Side-chain substitutions in a minibinder against an IclR-type HTH protein

The target is an HTH iclR-type domain-containing protein from Gammaproteobacteria.

Target sequence: MGKRRLAWQFLCLCHAREHDFSAEQVAQAVGMNSENARIFLALLNKAGRLERVWQGRGALSHRYRLLDASPLPLFKRKQPRKQPLVHQRIWNSVRILRMFTVAEVAATARASEITTRRYLRALERSRLLRVVNREEGRVLYRLNLDSGTEPPQVKPGGVYVPSRQQLYPYREEL

Starting binder sequence: SSEEERRREEERIANIAFDVFLDLSAFAGKYGGDDDIFRILQFMMDLHARLKRGEISARQALRQMEEFAANAMREIRARQ

Backbone model:
């Protein structure tokens, strides 16, 4: 997202100087992946904002000119299917499983292990979960406090439980 | 007329400054990092705005662009 805004700025500079450009020039000028630059220029071309001034051949890319530097509507990313937020899915899994590993919750919640581990650790640091067992890099957790359907919210210094309107601070680290 | 000649010369000089920017952008894209690229774009956008508002002449813009480019290239090369 930020790279496309920089790319647009670069194109407007080119437009002000009546200078054409290629996808490679855009990619270099804004630190964008060449494929992403080609995709962005294709979108602008489809929107009628570019004119191809030279057709590329072989390894040589097409060259374009920006026709209109008026403000560009944000290109919308295709929206993913609506799903509960990842913490809601993890919390649902925790309440169902009651005793679990990171891998079990990640699989059930269809969340990455990294995201799951981070959230479960925050809940454990606030004593909403407790560690039951540790075996060779595998941590078994148990749910200590079932605060209901709303997921606890990670905050600076602890975890806020909306149903109790209470922040559960992280235990002191040594 | 001399006004038209002056306007055409200002345009030629501004185009030279833009060419320096393009060369610097290519250099930074190849040898620099994201921070270098951002600085170059922000500098050029500010330079363009100042030139458009009449706050600097095309010759001042070229001198400033050349100085900025020389400094940026030196810094990038020093990190190699």
């Amino acid at each position: 997202m930020g790279k496309r805004r920089l790319a647009w700025q670069f194109l407007c500079l080119c437009h002000a100087r009546e200078h054409d450009f290629s996808a490679e020039q855009v990619a270099q000028a804004v630190g964008m992946n060449s494929e992403n630059a080609r995709i962005f220029l294709a979108l602008l071309n489809k929107a009628g904002r570019l004119e191809r001034v030279w057709q590329g051949r072989g390894a040589l890319s097409h060259r374009y000119r920006l026709l209109d530097a008026s403000p560009l509507p944000l290109f919308k990313r295709k929206q993913p299917r609506k799903q509960p937020l990842v913490h809601q899915r993890i919390w649902n899994s925790v309440r169902i499983l009651r005793m679990f590993t990171v891998a079990e919750v990640a699989a059930t919640a269809r969340a990455s292990e990294i995201t799951t581990r981070r959230y479960l650790r925050a809940l454990e640091r606030s004593r909403l979960l407790r560690v039951v067992n540790r075996e060779e890099g595998r941590v078994l957790y148990r749910l200590n406090l079932d605060s209901g359907t709303e997921p606890p919210q990670v905050k600076p210094g602890g975890v806020y439980v909306p149903s109790r309107q209470q922040l559960y601070p992280y235990r002191e680290e040594l | 007329s001399s006004e038209e000649e002056r306007r055409r010369e200002e345009e030629r000089i501004a185009n030279i400054a833009f060419d320096v920017f393009l060369d610097l952008s290519a250099f930074a894209g190849k040898y620099g990092g994201d921070d270098d690229i951002f600085r170059i774009l922000q500098f050029m956008m500010d330079l363009h705005a100042r030139l458009k508002r009449g706050e600097i002449s095309a010759r001042q813009a070229l001198r400033q662009m050349e100085e900025f480019a020389a400094n940026a290239m030196r810094e990038i090369r020093a990190r190699q």

Every structure and every verdict on binding here comes from a prediction, not a measurement.

The first mutant, A14→P in the binder, appeared to impair predicted binding. A14 sat in helix 1 and only grazed target R17, yet with proline there the model could not place the binder reliably. Proline lacks the backbone NH that a helix needs for hydrogen bonding, so it probably disturbed the helix itself. The starting design remained the parent, meaning the best design so far and the base for the next mutant.

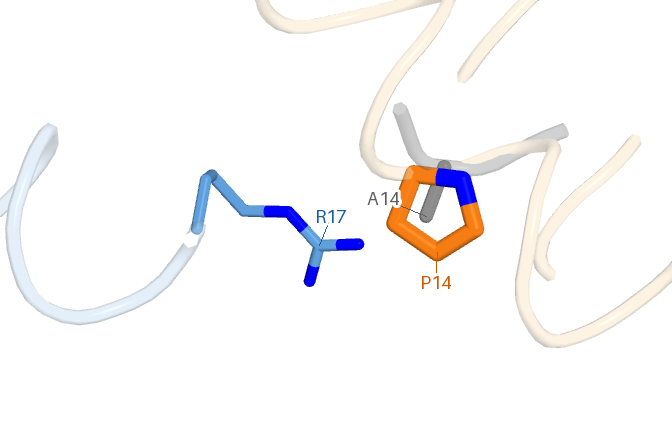
A14→P near target R17, with the old side chain gray, the new one orange and target residues blue, as in all the close-ups. Only one of the repeated predictions is pictured each time, with dashes for its possible hydrogen bonds; the text goes by what most predictions agree on, which may be fewer bonds.

With M45→H introduced in helix 2, the computed verdict was improvement. The methionine had packed against target Q9 and L13. Histidine kept the L13 contact and added a hydrogen bond to the backbone of Q9, suggesting that this spot suited a side chain able to do both. Binder S25 also gained a hydrogen bond to the backbone of target A29, and binder A26 settled against target Q28. This mutant became the parent.

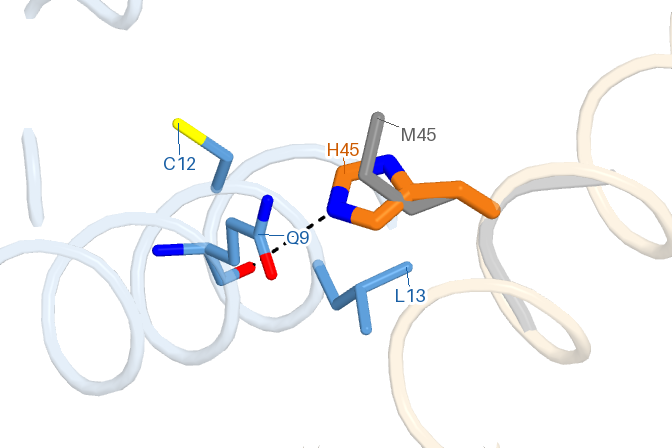
M45→H with target Q9, C12 and L13.

Predicted binding, given F18→I and L41→M together, dropped sharply. In the parent, F18 of helix 1 lay against target L13, C14, R17 and H19, while L41 of helix 2 met target L6, Q9 and F10. The mutant had no dependable docking arrangement. Both replacements were still hydrophobic, so shape may have mattered, though the loss could not be pinned on either one.

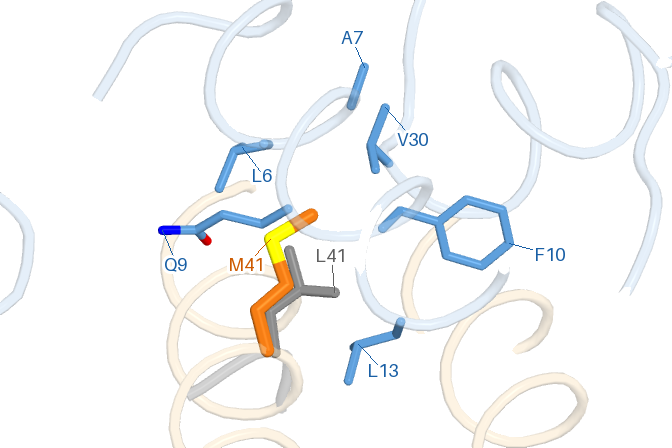
L41→M with target L6, Q9, F10, L13 and V30.

Once S25→R was introduced, the modelled interaction weakened greatly. The small serine in helix 1 had rested on target A29 and hydrogen bonded to its backbone. Arginine left no convincing complex, perhaps because a long, charged side chain could not fit so close to the target's main chain.

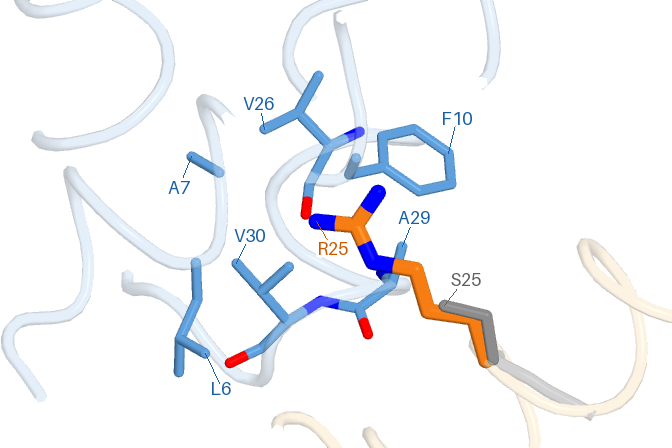
S25→R with target L6, F10, A29 and V30.

The pair F18→W and F21→L appeared to impair predicted binding severely, and the binder's placement became uncertain. These phenylalanines lay about a turn apart on helix 1, with F21 covering target F10 and L13 beside the patch held by F18. Enlarging one ring and removing the other plausibly spoiled the fit around L13, but their separate effects were unknown.

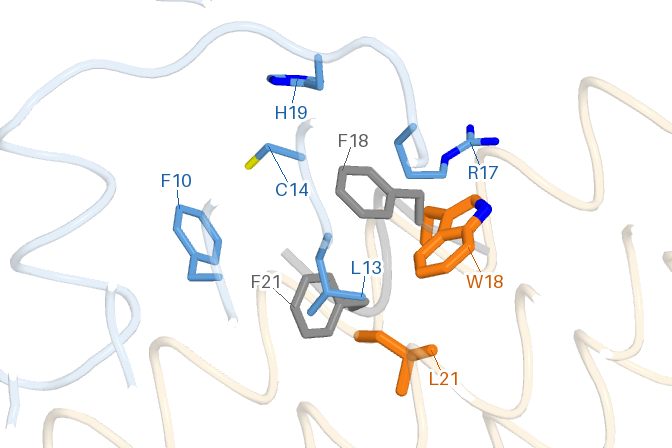
F18→W and F21→L with target F10, L13, C14, R17 and H19.

For S25→E, the computed verdict was a large impairment. As with arginine, no reliable complex replaced the one in which serine had met target A29. Since both charges failed, the likelier problem was fitting any long, charged group into that close contact.

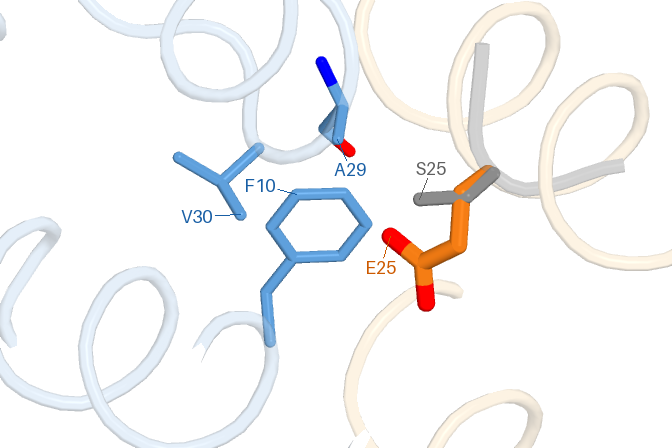
S25→E with target F10, A29 and V30.

Predicted binding rose with L41→F. Leucine had reached target L6, Q9 and F10, and phenylalanine kept all three while extending to L13 and V30. The broader ring seemed to fill this largely hydrophobic patch more completely. The gain came despite the loss of the hydrogen bonds from binder S25 and H45 to the target backbone, along with the contact between binder A26 and target Q28. F41 was carried forward in the new parent.

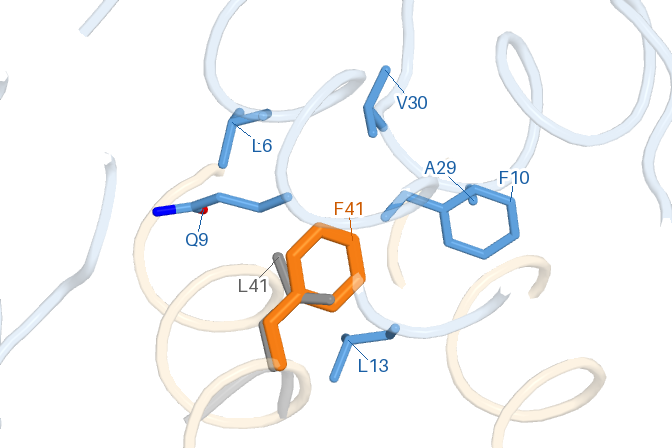
L41→F with target L6, Q9, F10, L13, A29 and V30.

Once E11→G and D35→E were introduced, the modelled interaction weakened markedly, with no trustworthy binding position. E11 in helix 1 had formed a salt bridge with target R17, whereas D35 in helix 2 had no consistent partner on the target. Glycine removes that charge and tends to destabilize helices, which made it the likelier culprit, but it was not tested alone.

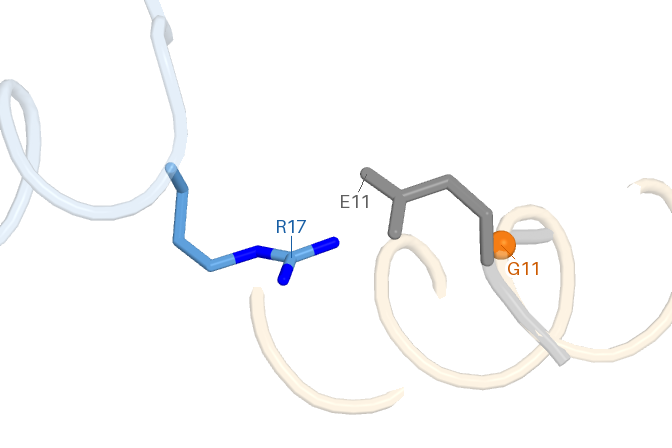
E11→G with target R17.

Together, M44→F and D46→S in helix 2 appeared to impair predicted binding heavily. M44 had packed on target L13, and D46 had made no lasting contact with the target. The model could not settle on a complex for the mutant. A rigid ring may have fitted poorly where methionine could flex, or losing the aspartate may have affected the binder itself.

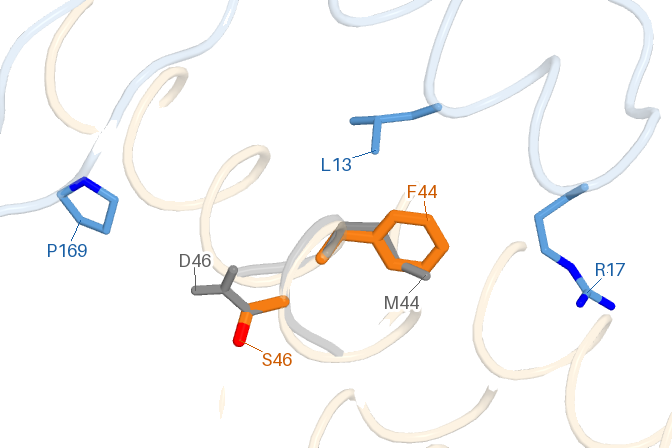
M44→F and D46→S with target L13, R17 and P169.

With G29→L and F41→V introduced, the computed verdict was a steep decline, and no clear docking emerged. G29 in helix 1 had lightly brushed target Q28, A29 and G31, so leucine may have crowded that spot. Valine, meanwhile, is too short to span the patch from target L6 to V30 that F41 had covered. Either substitution could have been responsible.

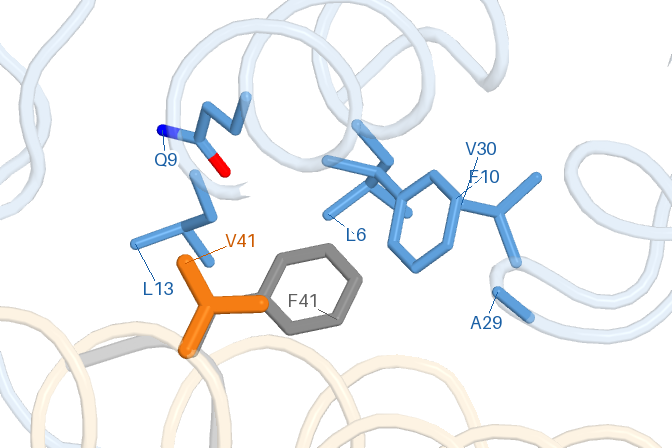
F41→V with target L6, Q9, F10, L13, A29 and V30.

Predicted binding, given A72→V, fell a long way, and the complex became uncertain. A72 lay in helix 3 without any steady hold on the target, so the contacts did not explain this. One possibility is that the bulkier, branched valine upset the packing of the binder's own helices.

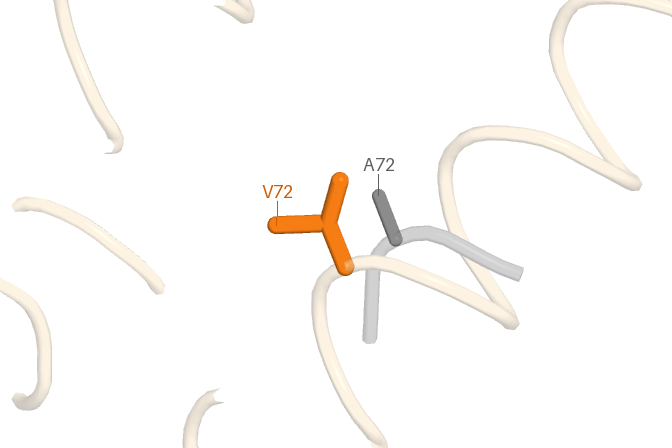
A72→V, with no target residue near enough to be drawn.

Once A26→R was introduced, the modelled interaction weakened drastically. The alanine in helix 1 had made only glancing contact with target Q28 and A29, but the arginine mutant could not be docked with any certainty. As at neighboring position 25, there may have been little room for a long, charged side chain.

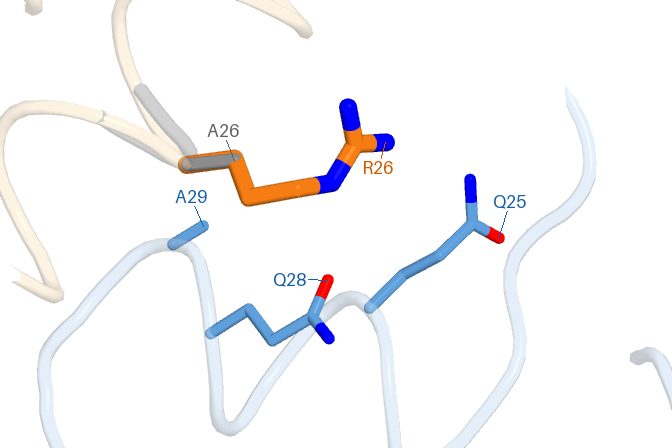
A26→R with target Q25, Q28 and A29.

The substitution F38→Q in helix 2 appeared to improve predicted binding. Phenylalanine had packed on target L6 and glutamine did the same, so the contacts offered no clear explanation. A polar tip may simply have suited a position that was partly exposed to water. This mutant took over as the parent.

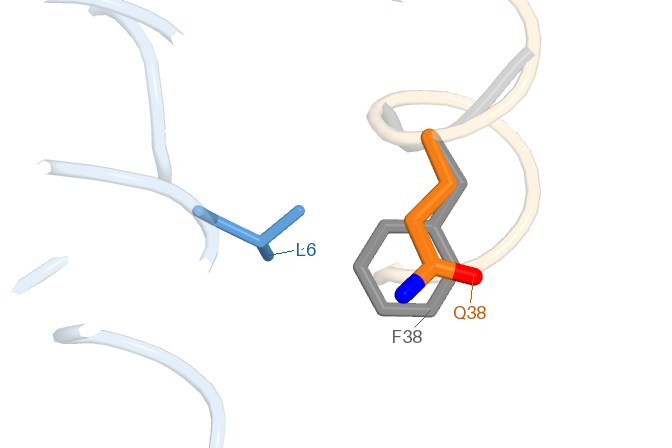
F38→Q with target L6.

For I16→Y and R77→W together, the computed verdict was impairment. Neither I16 in helix 1 nor R77 in helix 3 had held a steady target contact. In the mutant, Y16 packed on target N92 and T149 and hydrogen bonded to R95, while W77 lay against target A103, E104 and A107. The binder shifted, bringing its A26 against target R110 and its F27 against target A107 and T108, and its E11 lost the salt bridge to target R17. The new aromatics may have favored a competing surface, but the added contacts did not make a better design.

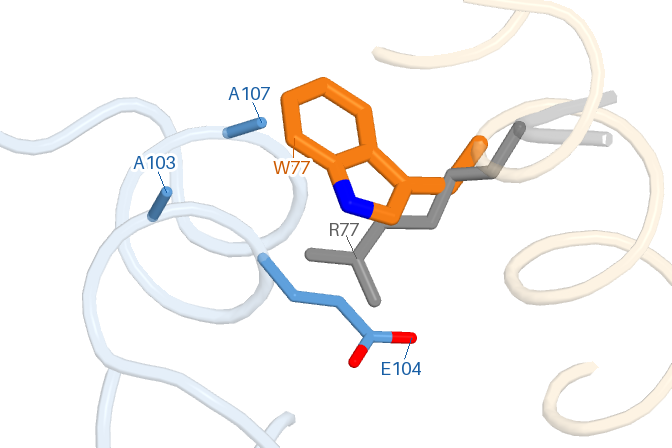
R77→W with target A103, E104 and A107.

Predicted binding went up with R39→E and M44→Y, both in helix 2. Position 39 had no stable target contact before or after. M44 had packed on target L13, whereas Y44 lay against target R17; binder H45 picked up contact with L13, and binder L22 lost its contact with target H19. Tyrosine is a good partner for arginine, and the charge reversal could have suited a target rich in basic residues, so neither substitution earned sole credit. The earlier mutant with phenylalanine at 44 had a different second substitution, so it did not establish that the hydroxyl mattered. Both changes passed into the parent.

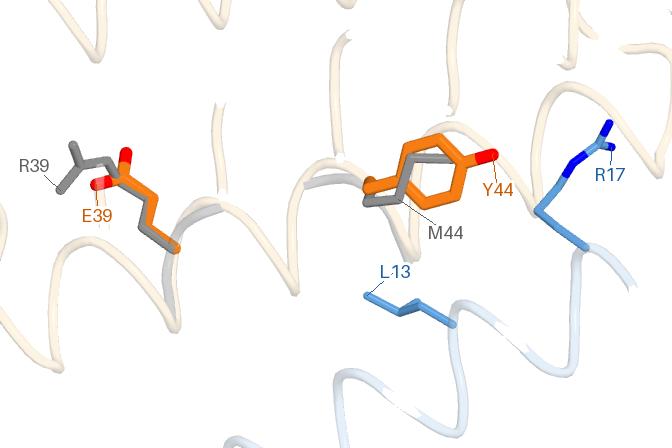
M44→Y and R39→E with target L13 and R17.

Once F18→E was introduced, the modelled interaction weakened dramatically. The ring's packing against target L13, C14, R17 and H19 was gone, and the binder docked differently, with E18 touching target M1 and forming a salt bridge to R81. Glutamate evidently could not stand in for a broad nonpolar surface, even with R17 close by. The parent was retained.

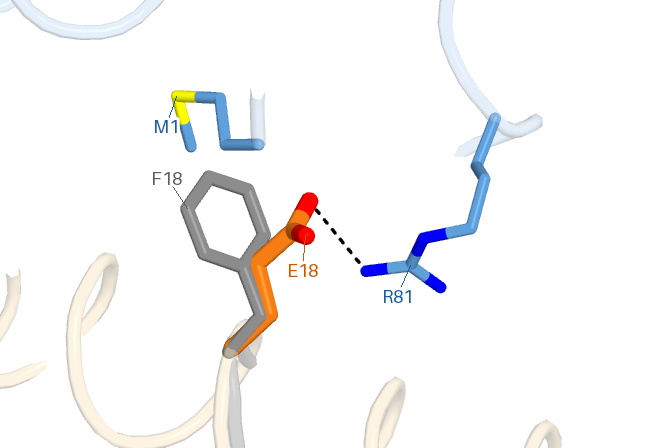
F18→E with target M1 and R81.

The best design overall carried F38→Q, R39→E, L41→F, M44→Y and M45→H. It was predicted to bind far better than the starting design, with a confidently modelled interface.

Final binder sequence: SSEEERRREEERIANIAFDVFLDLSAFAGKYGGDDDIQEIFQFYHDLHARLKRGEISARQALRQMEEFAANAMREIRARQ

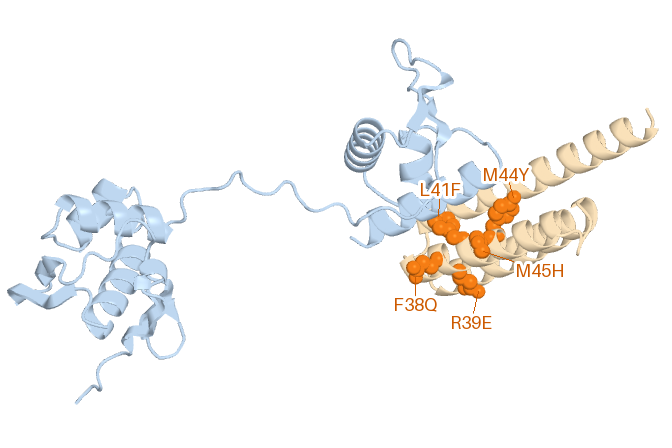
The whole final complex, with the target pale blue, the binder pale orange and the side chains that differ from the start as orange spheres.

The predictions favor a binder that covers the target's hydrophobic patch at L6, F10, L13 and V30 with well-fitted rings from helices 1 and 2. Phenylalanine suited binder positions 18, 21 and 41, supported by L22 against target F10 and I37 against target L6 and V30. The evidence was clearest for F18 and F41, each of which was examined through a single substitution.

Around that core, the models favor side chains with polar groups. Binder N15 hydrogen bonded to target R17, and Y44, which arrived together with E39, packed against it. Binder D34 formed a salt bridge with target K3, Q38 lay on target L6, and H45 and H48 packed on target L13 and A16, respectively. The backbone hydrogen bond first made by H45 did not persist, so it is not an evident requirement.

The predictions also favor keeping binder positions 25 and 26 small where they face target A29. They argue against long, charged side chains there, an acid at 18, proline at 14 and valine at 72, and, less specifically, against adding aromatics away from the interface that could draw the binder toward another surface.